Mutating a nanobody against a DUF305 domain-containing protein

The target is a DUF305 domain-containing protein from Gemmatimonadota: MQTIRRIVAVATVAAAVLWPPRAIGAQDHPQHTMSHQGMPELRPIPDGALQTAADVQFMQGMIAHHGQAIHMSRLADQRGGDARLIRFAKKIDQSQISEIVLMQGWLHDHGQVVPDTAAYHTIMMTGMLTRDELAELATVRGAVFDRRFLRLMIRHHEGAIQMVADLLATPGAAQDVDVDVLANEIELVQSAEIDLMRQMLANLEGAK

The starting nanobody, numbered sequentially rather than by an antibody scheme, is: EVQLVESGGGLVQAGGSLRLSCVASGIDIEDHQMAWYRQPPGNERDWVATIQGDKTIYADSVKGRFTVSRDNAKNTLYLQMNSLEPEDTATYYCWDQENDIWGQGTLVTVSS

This is the structural model for those sequences.
């Protein structure tokens, strides 16, 4: 297993055309409210707070990321060909709903915008499907669906793992215990799911 | 013995139009979900459009420029391509979802 922590992408929030200095204790934040494909406006974080802008953006982005995985997984019930894949997709649906509820609760408790499961229509994060990819997935069935679903969901999960790596590499991020525990749990579970999906994909491609 | 044969590809200048045909044998295309895909040089096959019955769905990159239709009497699927761009350069394939059968493809080259 290879841990990739060398590439650090720091989510930065900054002011508009007049780039005003940040208030004392505030993170650097662009005043552009939609600079990352529909990300919600960051509300003020109290001075001395343990949570950071990176924590907020991670939770909001991950809700959108999970919402798309749930949507993809629900297509499998009607379109999947392999019973094991269909059962696996149901597991993804249920586990990621539970994680969304935790992230929504955290955002609510910290006074931030709380996306719902449909946020993937406006918020785009690493590894997410384009509208064309999602639309195409909804048109295929059987073995074709199974292979397409697995390839796309693997990429989708790899995106989530990259989001966790980027968060944990950001100075000051994930000091809030709920953020740290959730981020590491997502990485652990989704890494295991990638391994399973790769095995299912290899089996389906070898059978063909 | 299902067969799909594409034709109508060629060289066209940007802004031009082209109509591709896919003649089917061994199936009635009216009863099948059919699709167009394209493979740009050196890249993977991309979805273009799907037709089932009277319903059509298009990739965002081609909406408003491309139209799928069929002639059931000729058992032929069409792709009308308007306002072509160099990025539309690809080998175009028709696909029968039910049998997972592809045609041989027809090359479209859009020059700038």
């Amino acid at each position: 297993m290879q841990t990739i922590r060398r590439i650090v992408a720091v989510a930065t929030v900054a002011a508009a055309v007049l780039w005003p200095p940040r208030a004392i204790g505030a993170q650097d934040h662009p005043q552009h409210t939609m600079s990352h494909q529909g990300m919600p406006e960051l509300r003020p974080i109290p001075d001395g707070a343990l949570q950071t802008a990176a924590d907020v953006q991670f939770m909001q982005g991950m809700i959108a990321h999970h919402g798309q995985a749930i949507h993809m997984s629900r297509l499998a019930d009607q379109r999947g060909g392999d019973a094991r894949l269909i059962r696996f997709a149901k597991k993804i649906d249920q586990s990621q709903i539970s994680e969304i509820v935790l992230m929504q609760g955290w955002l609510h408790d910290h006074g931030q915008v709380v996306p719902d499961t449909a946020a993937y229509h406006t918020i785009m994060m690493t590894g997410m499907l384009t509208r064309d990819e999602l639309a195409e997935l909804a048109t295929v069935r059987g073995a074709v669906f199974d292979r397409r679903f697995l390839r796309l969901m693997i990429r989708h999960h790899e995106g989530a793992i990259q989001m966790v790596a980027d968060l944990l590499a950001t100075p000051g991020a994930a000091q809030d215990v709920d953020v740290d525990v959730l981020a590491n749990e997502i990485e652990l579970v989704q890494s295991a799911e990638i391994d399973l999906m790769r095995q299912m994909l290899a089996n389906l491609e070898g059978a063909k | 013995e299902v067969q799909l044969v594409e034709s109508g590809g060629g060289l066209v200048q940007a802004g031009g139009s082209l109509r591709l045909s896919c003649v089917a044998s061994g199936i009635d295309i009216e009863d099948h979900q059919m699709a167009w895909y394209r493979q740009p040089p050196g890249n993977e096959r991309d979805w273009v459009a799907t037709i089932q019955g009277d319903k059509t769905i298009y990739a965002d990159s081609v909406k408003g420029r491309f139209t799928v239709s069929r002639d059931n009497a000729k058992n032929t699927l069409y792709l009308q391509m308007n306002s072509l761009e160099p990025e539309d350069t690809a080998t175009y394939y028709c696909w029968d979802q039910e049998n997972d059968i592809w045609g041989q493809g027809t090359l479209v080259t859009v020059s700038s």

Every structure and every effect on binding described here comes from computational prediction, and none is measured.

The binder's Gln52, in CDR2, only grazes the target's Arg141. What happens with Q52R?

Predicted affinity decreases sharply, and the starting design remains the current lead. The variant cannot be placed on the target with confidence. A likely reason is repulsion, since the mutation puts a positive charge beside Arg141.

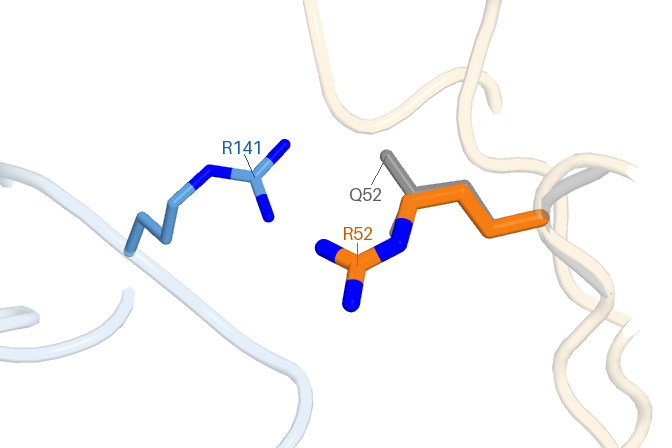
Q52R near target Arg141, overlaid on the earlier pose, with the old side chain gray, the new one orange and the target blue. Throughout, dashed lines are the polar contacts of just the one model drawn; the description keeps to bonds found in a majority of the models.

Also in CDR2, Thr50 rests against the target's Thr139. How does T50V compare?

It scores far below the current lead and has no reliable pose. Valine is about the size of threonine but has a methyl in place of the hydroxyl, which suggests that polarity matters here.

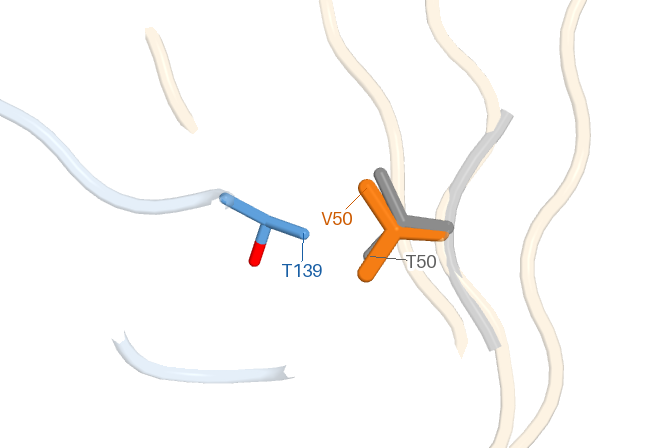
T50V beside target Thr139, overlaid on the earlier pose.

In CDR3, Glu98 forms a salt bridge with the target's Arg141, as Asp100 does with Arg147. What follows from making E98D and D100Q together?

The pair is predicted to impair binding severely, and no convincing complex emerges. The shorter Asp98 may fall short of its arginine, and Gln100 lacks the charge for a salt bridge, but this round cannot separate those effects.

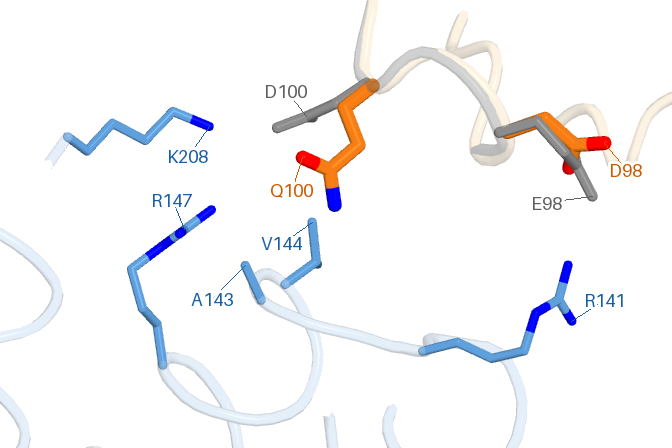
E98D and D100Q overlaid on the earlier pose, near target Arg141, Val144 and Arg147.

Ile57, in CDR2, makes only glancing contact with the target's Thr139. What does I57N do?

The variant is expected to be a much weaker binder, and its placement is uncertain. So light a contact does not readily explain so large a loss.

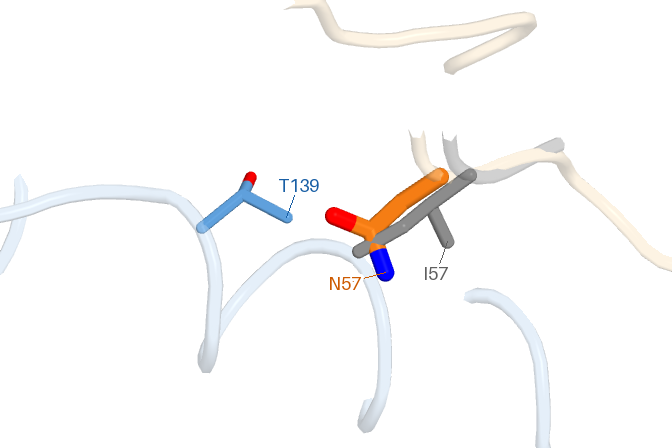
I57N beside target Thr139.

Suppose the binder's Glu98, paired with the target's Arg141, is changed on its own. How does E98A fare?

Predicted affinity decreases greatly, leaving no trustworthy pose. Alanine has neither the charge nor the reach to meet Arg141, so the salt bridge probably helps hold CDR3 on the target.

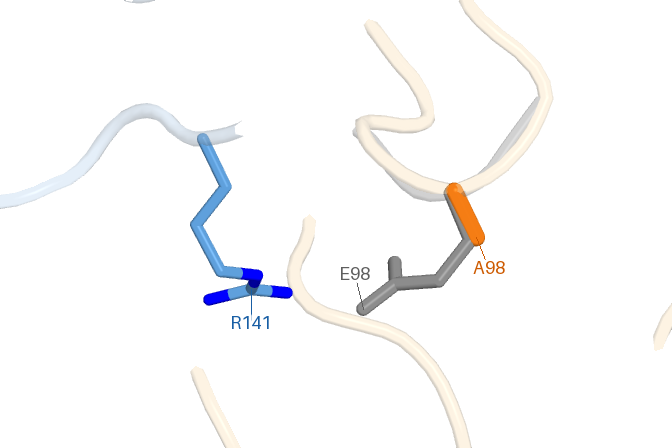
E98A near target Arg141, overlaid on the earlier pose.

Gln33, in CDR1, hydrogen bonds to the target's Arg141 and to the backbone of its Thr139. What is the effect of Q33V?

This mutation is predicted to improve binding, and the variant becomes the current lead. Val33 merely brushes Thr139, while the binder's Gln97 picks up a hydrogen bond to the Thr139 backbone. The compact valine may leave room for CDR3 to settle against the target, with a neighbor taking over a lost bond.

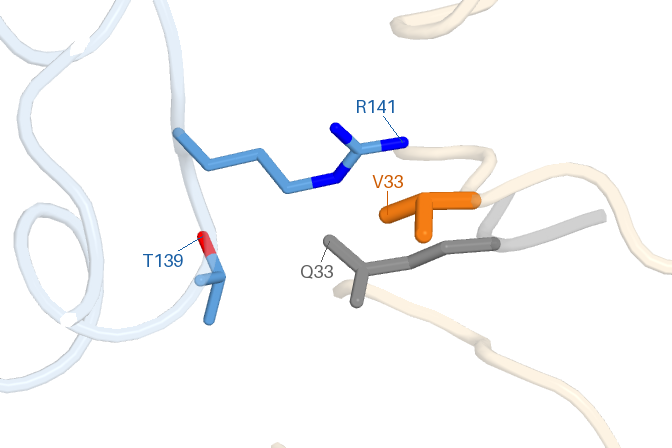
Q33V with target Thr139 and Arg141.

With Val33 in place, consider Ala59 of CDR2, which lies against Asp132 on a target helix. Where does A59R land?

It scores above the current lead and is carried forward with Q33V. Arg59 keeps the packing against Asp132 and adds a salt bridge to it. The positive charge plausibly also eases repulsion between Asp132 and the binder's nearby Asp60.

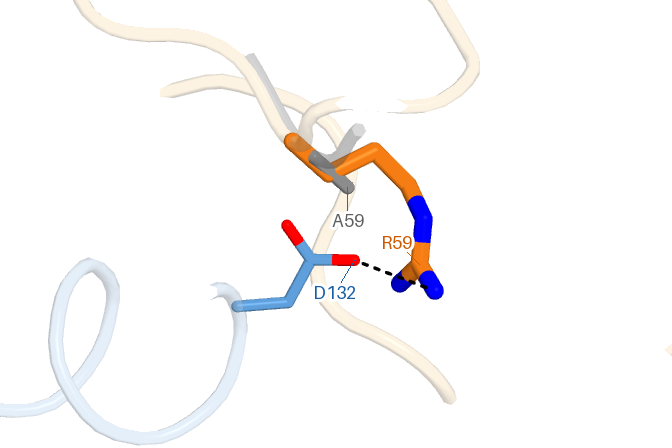
A59R beside target Asp132.

Gln97 of CDR3 now hydrogen bonds to the target backbone at Thr139 and Arg141 and leans on Val140. What comes of Q97Y?

A much weaker binder is expected, and the prediction settles on no dependable arrangement. A bulky, rigid ring probably cannot reproduce the bonds that an amide makes with this stretch of backbone.

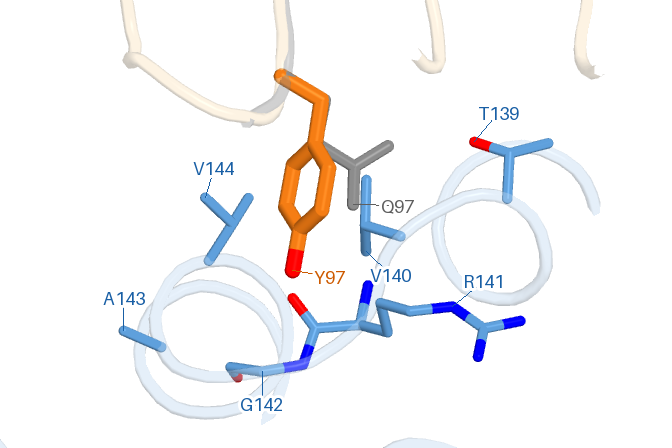
Q97Y overlaid on the earlier pose, along target residues Thr139 to Val144.

Elsewhere in CDR3, Trp95 covers the target's Val140 and Val144, while Asp100 pairs with its Arg147. How do W95F and D100W perform together?

They score far below the current lead, with no credible pose. Phenylalanine offers the valines less surface, and tryptophan at position 100 replaces a charge with bulk. Either or both could be responsible.

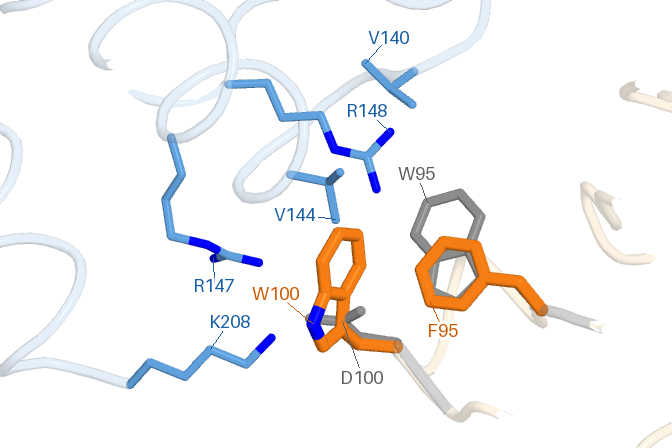
W95F and D100W overlaid on the earlier pose, near target Val140, Val144, Arg147 and Arg148.

The binder's Val33 lightly contacts the target's Thr139, and Arg59 forms a salt bridge with the target's Asp132. What if one round makes both V33Q and R59H?

Predicted affinity decreases steeply, and the binder's position becomes uncertain. Restoring Gln33 undoes an earlier gain, while histidine, shorter than arginine and mostly uncharged, is unlikely to keep the salt bridge. Their separate shares are unknown, and Val33 and Arg59 stay.

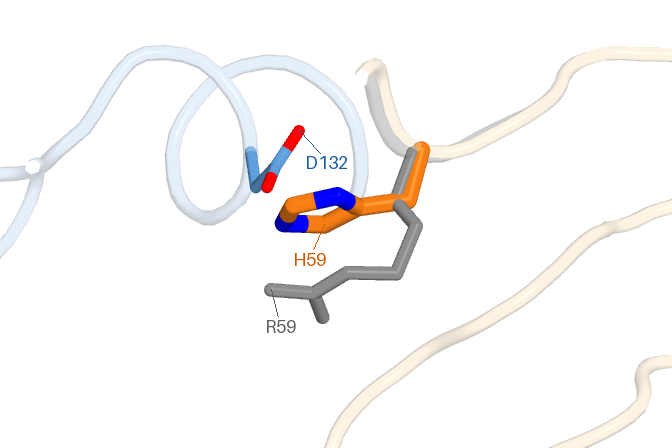
R59H beside target Asp132, overlaid on the earlier pose.

What happens when the binder's Asp100, the salt bridge partner of target Arg147, is changed alone by D100S?

The mutation is predicted to impair binding greatly, and no well-defined complex results. Serine is small and polar, so crowding is an unlikely cause. The missing negative charge is the more plausible one.

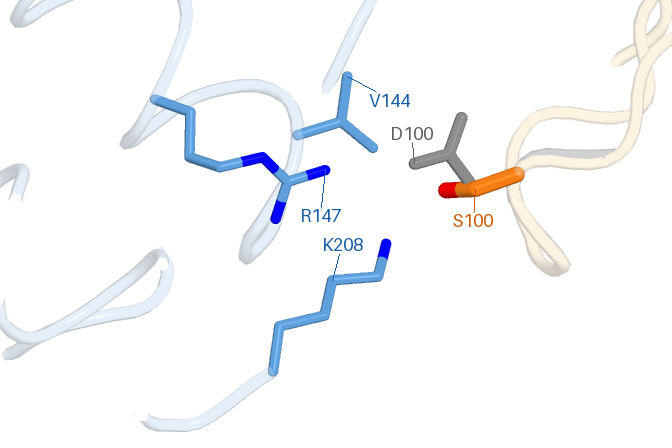
D100S overlaid on the earlier pose, near target Val144, Arg147 and Lys208.

In the current lead, Thr50 still rests on target Thr139 and Asp100 still pairs with target Arg147. How does T50V behave in combination with D100S?

This variant scores far below the current lead and cannot be positioned reliably. Each mutation has already done badly alone, and nothing suggests that removing the hydroxyl compensates for removing the charge.

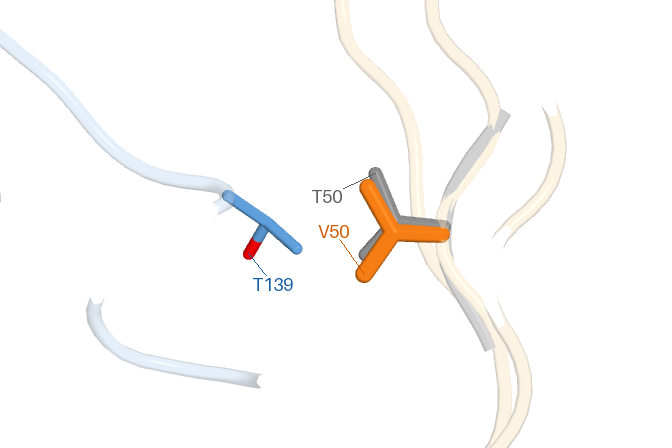
T50V next to target Thr139, overlaid on the earlier pose.

The same binder positions, facing target Thr139 and Arg147, can take other side chains. What about T50H with D100A?

Again the design is expected to be a far weaker binder, with no clear pose. Losing the acid at position 100 may be enough to explain this, so the round says little about histidine itself.

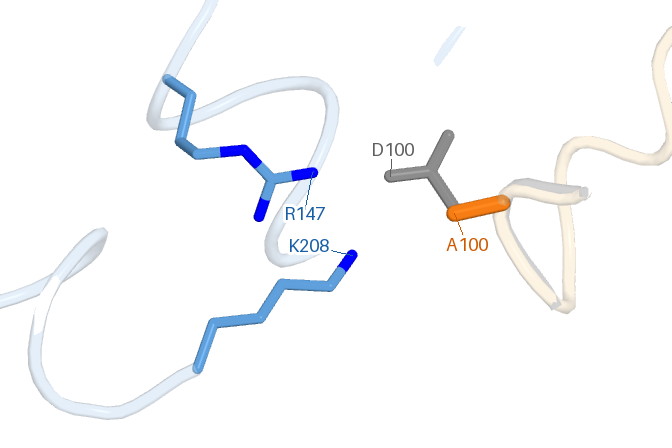
D100A near target Arg147 and Lys208, overlaid on the earlier pose.

The binder's Gln52 just reaches the target's Arg141, while Gln97 bonds to the target backbone at Thr139 and Arg141 and contacts Val140. What do Q52E and Q97N do together?

Predicted affinity increases, and both mutations join the current lead. Glu52 forms salt bridges with the target's Arg79 and Arg141. Asn97 keeps the bond to the Arg141 backbone but gives up Thr139 and Val140. Elsewhere in the binder, the Asp31 backbone gains a hydrogen bond to Arg141, Val33 packs against that arginine, and Thr50 now hydrogen bonds to Thr139.

Complementary charge at position 52 is an appealing explanation, and it fits the poor result of Q52R. Neither mutation is tested alone, however, so the credit belongs to the pair.

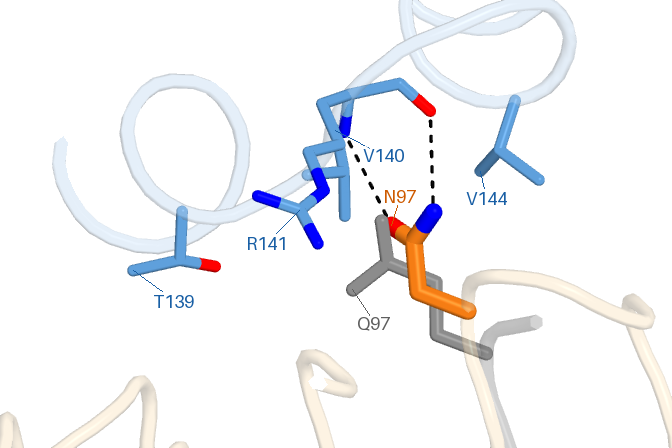
Q97N with target Thr139, Val140, Arg141 and Val144.

His32, in CDR1, has marginal contact with the target's Arg141. How does H32D turn out?

It scores about level with the current lead, which keeps His32. Asp32 likewise only skims Arg141 and forms no salt bridge. An acid near an arginine apparently adds little unless it is placed to engage it.

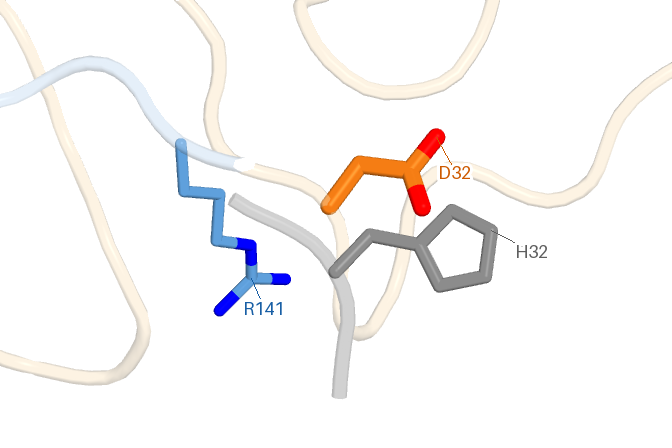
H32D near target Arg141.

The binder's Asp100 now lies against target Val144 as well as pairing with Arg147. What is the result of D100Y?

Predicted affinity decreases by a wide margin, and the pose is no longer dependable. Tyrosine could in principle pack against a valine or stack on an arginine, but that seems to be no substitute for the charge.

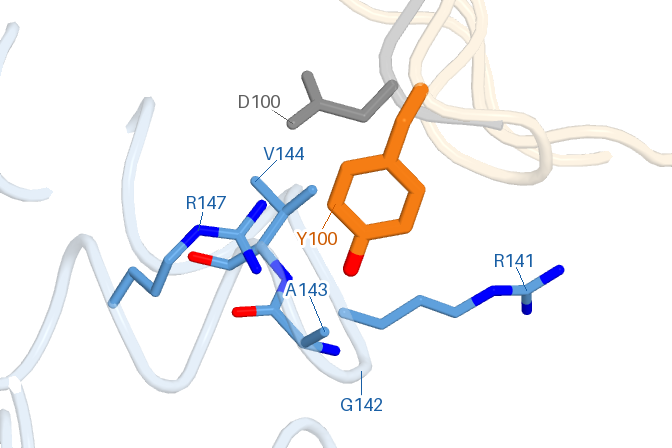
D100Y overlaid on the earlier pose, near target Arg141, Val144 and Arg147.

Asn97 in CDR3 bonds to the backbone of target Arg141, and Asp100 meets the target's Val144 and Arg147. Where do N97Y and D100S take the design?

Together they are predicted to impair binding heavily. The nanobody adopts a different pose, with Tyr97 against the target's Phe88, Lys91 and Leu196, and Ser100 hydrogen bonded to Lys91. CDR3 has probably lost its hold on the original site, and the new contacts do not appear to make up for it.

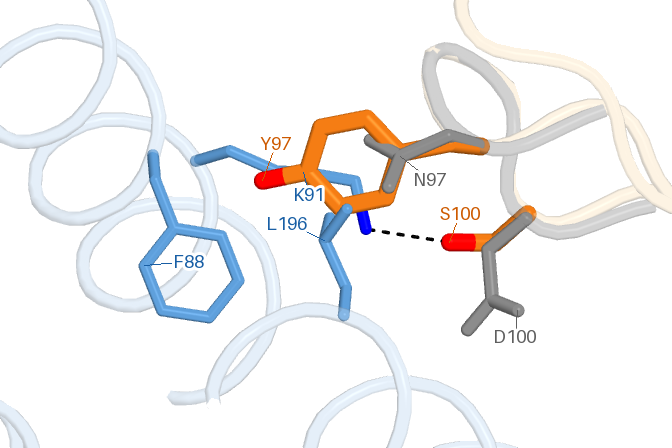
N97Y and D100S with target Phe88, Lys91 and Leu196, the old binder overlaid on the new pose.

The binder's Thr50 both packs against target Thr139 and hydrogen bonds to it. How does T50I measure up?

It scores far below the current lead, so Thr50 stays. Ile50 packs against the target's Glu136 and Thr139 but cannot make the hydrogen bond. The binder's Trp47 gains a bond to the backbone of target Asp132, and Ile57 contacts target Ala135, while the binder's Asp46 comes close to the like-charged Glu136. That repulsion may contribute, though the missing hydroxyl would explain both this result and T50V.

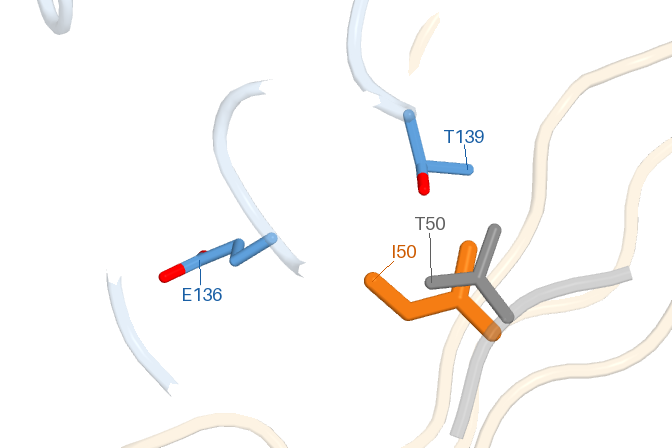
T50I with target Glu136 and Thr139.

The best design overall carries Q33V, Q52E, A59R and Q97N. Its interface is predicted with confidence, and it is expected to be a much stronger binder than the starting nanobody.

Its sequence is: EVQLVESGGGLVQAGGSLRLSCVASGIDIEDHVMAWYRQPPGNERDWVATIEGDKTIYRDSVKGRFTVSRDNAKNTLYLQMNSLEPEDTATYYCWDNENDIWGQGTLVTVSS

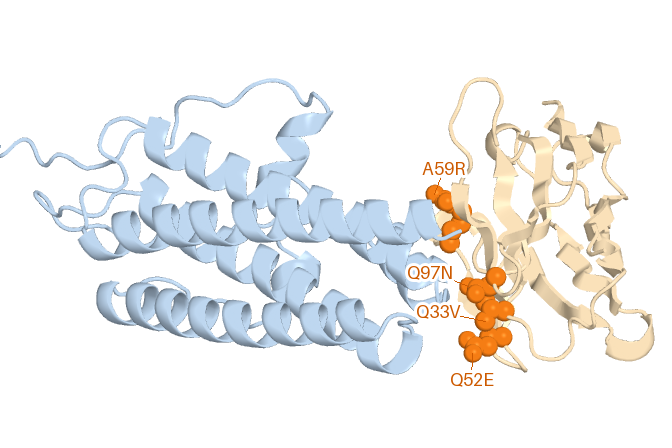
The final complex, with the target pale blue, the binder pale orange and the side chains changed by Q33V, Q52E, A59R and Q97N as orange spheres.

Against this target, the predictions favor charges matched to their local partners. The target's Arg79, Arg141 and Arg147 call for acids, supplied by the binder's Glu52, Glu98 and Asp100. Target Asp132 suits an arginine at binder position 59, next to Asp60, which pairs with target Arg131.

Around the target's Thr139 and the Arg141 loop, the favored binder side chains are modest in size: valine at 33, threonine with its hydroxyl at 50, isoleucine at 57 and an amide at 97. Aromatic residues complete the modelled interface, with Trp95 over target Val140, Val144 and Arg148, and the framework's Tyr37 and Trp47 around target Glu136, although none of these is tested alone.

The predictions argue against a positive charge at binder position 52, loss of the acid at 98 or 100, a purely hydrophobic side chain at 50, asparagine at 57 and tyrosine at 97.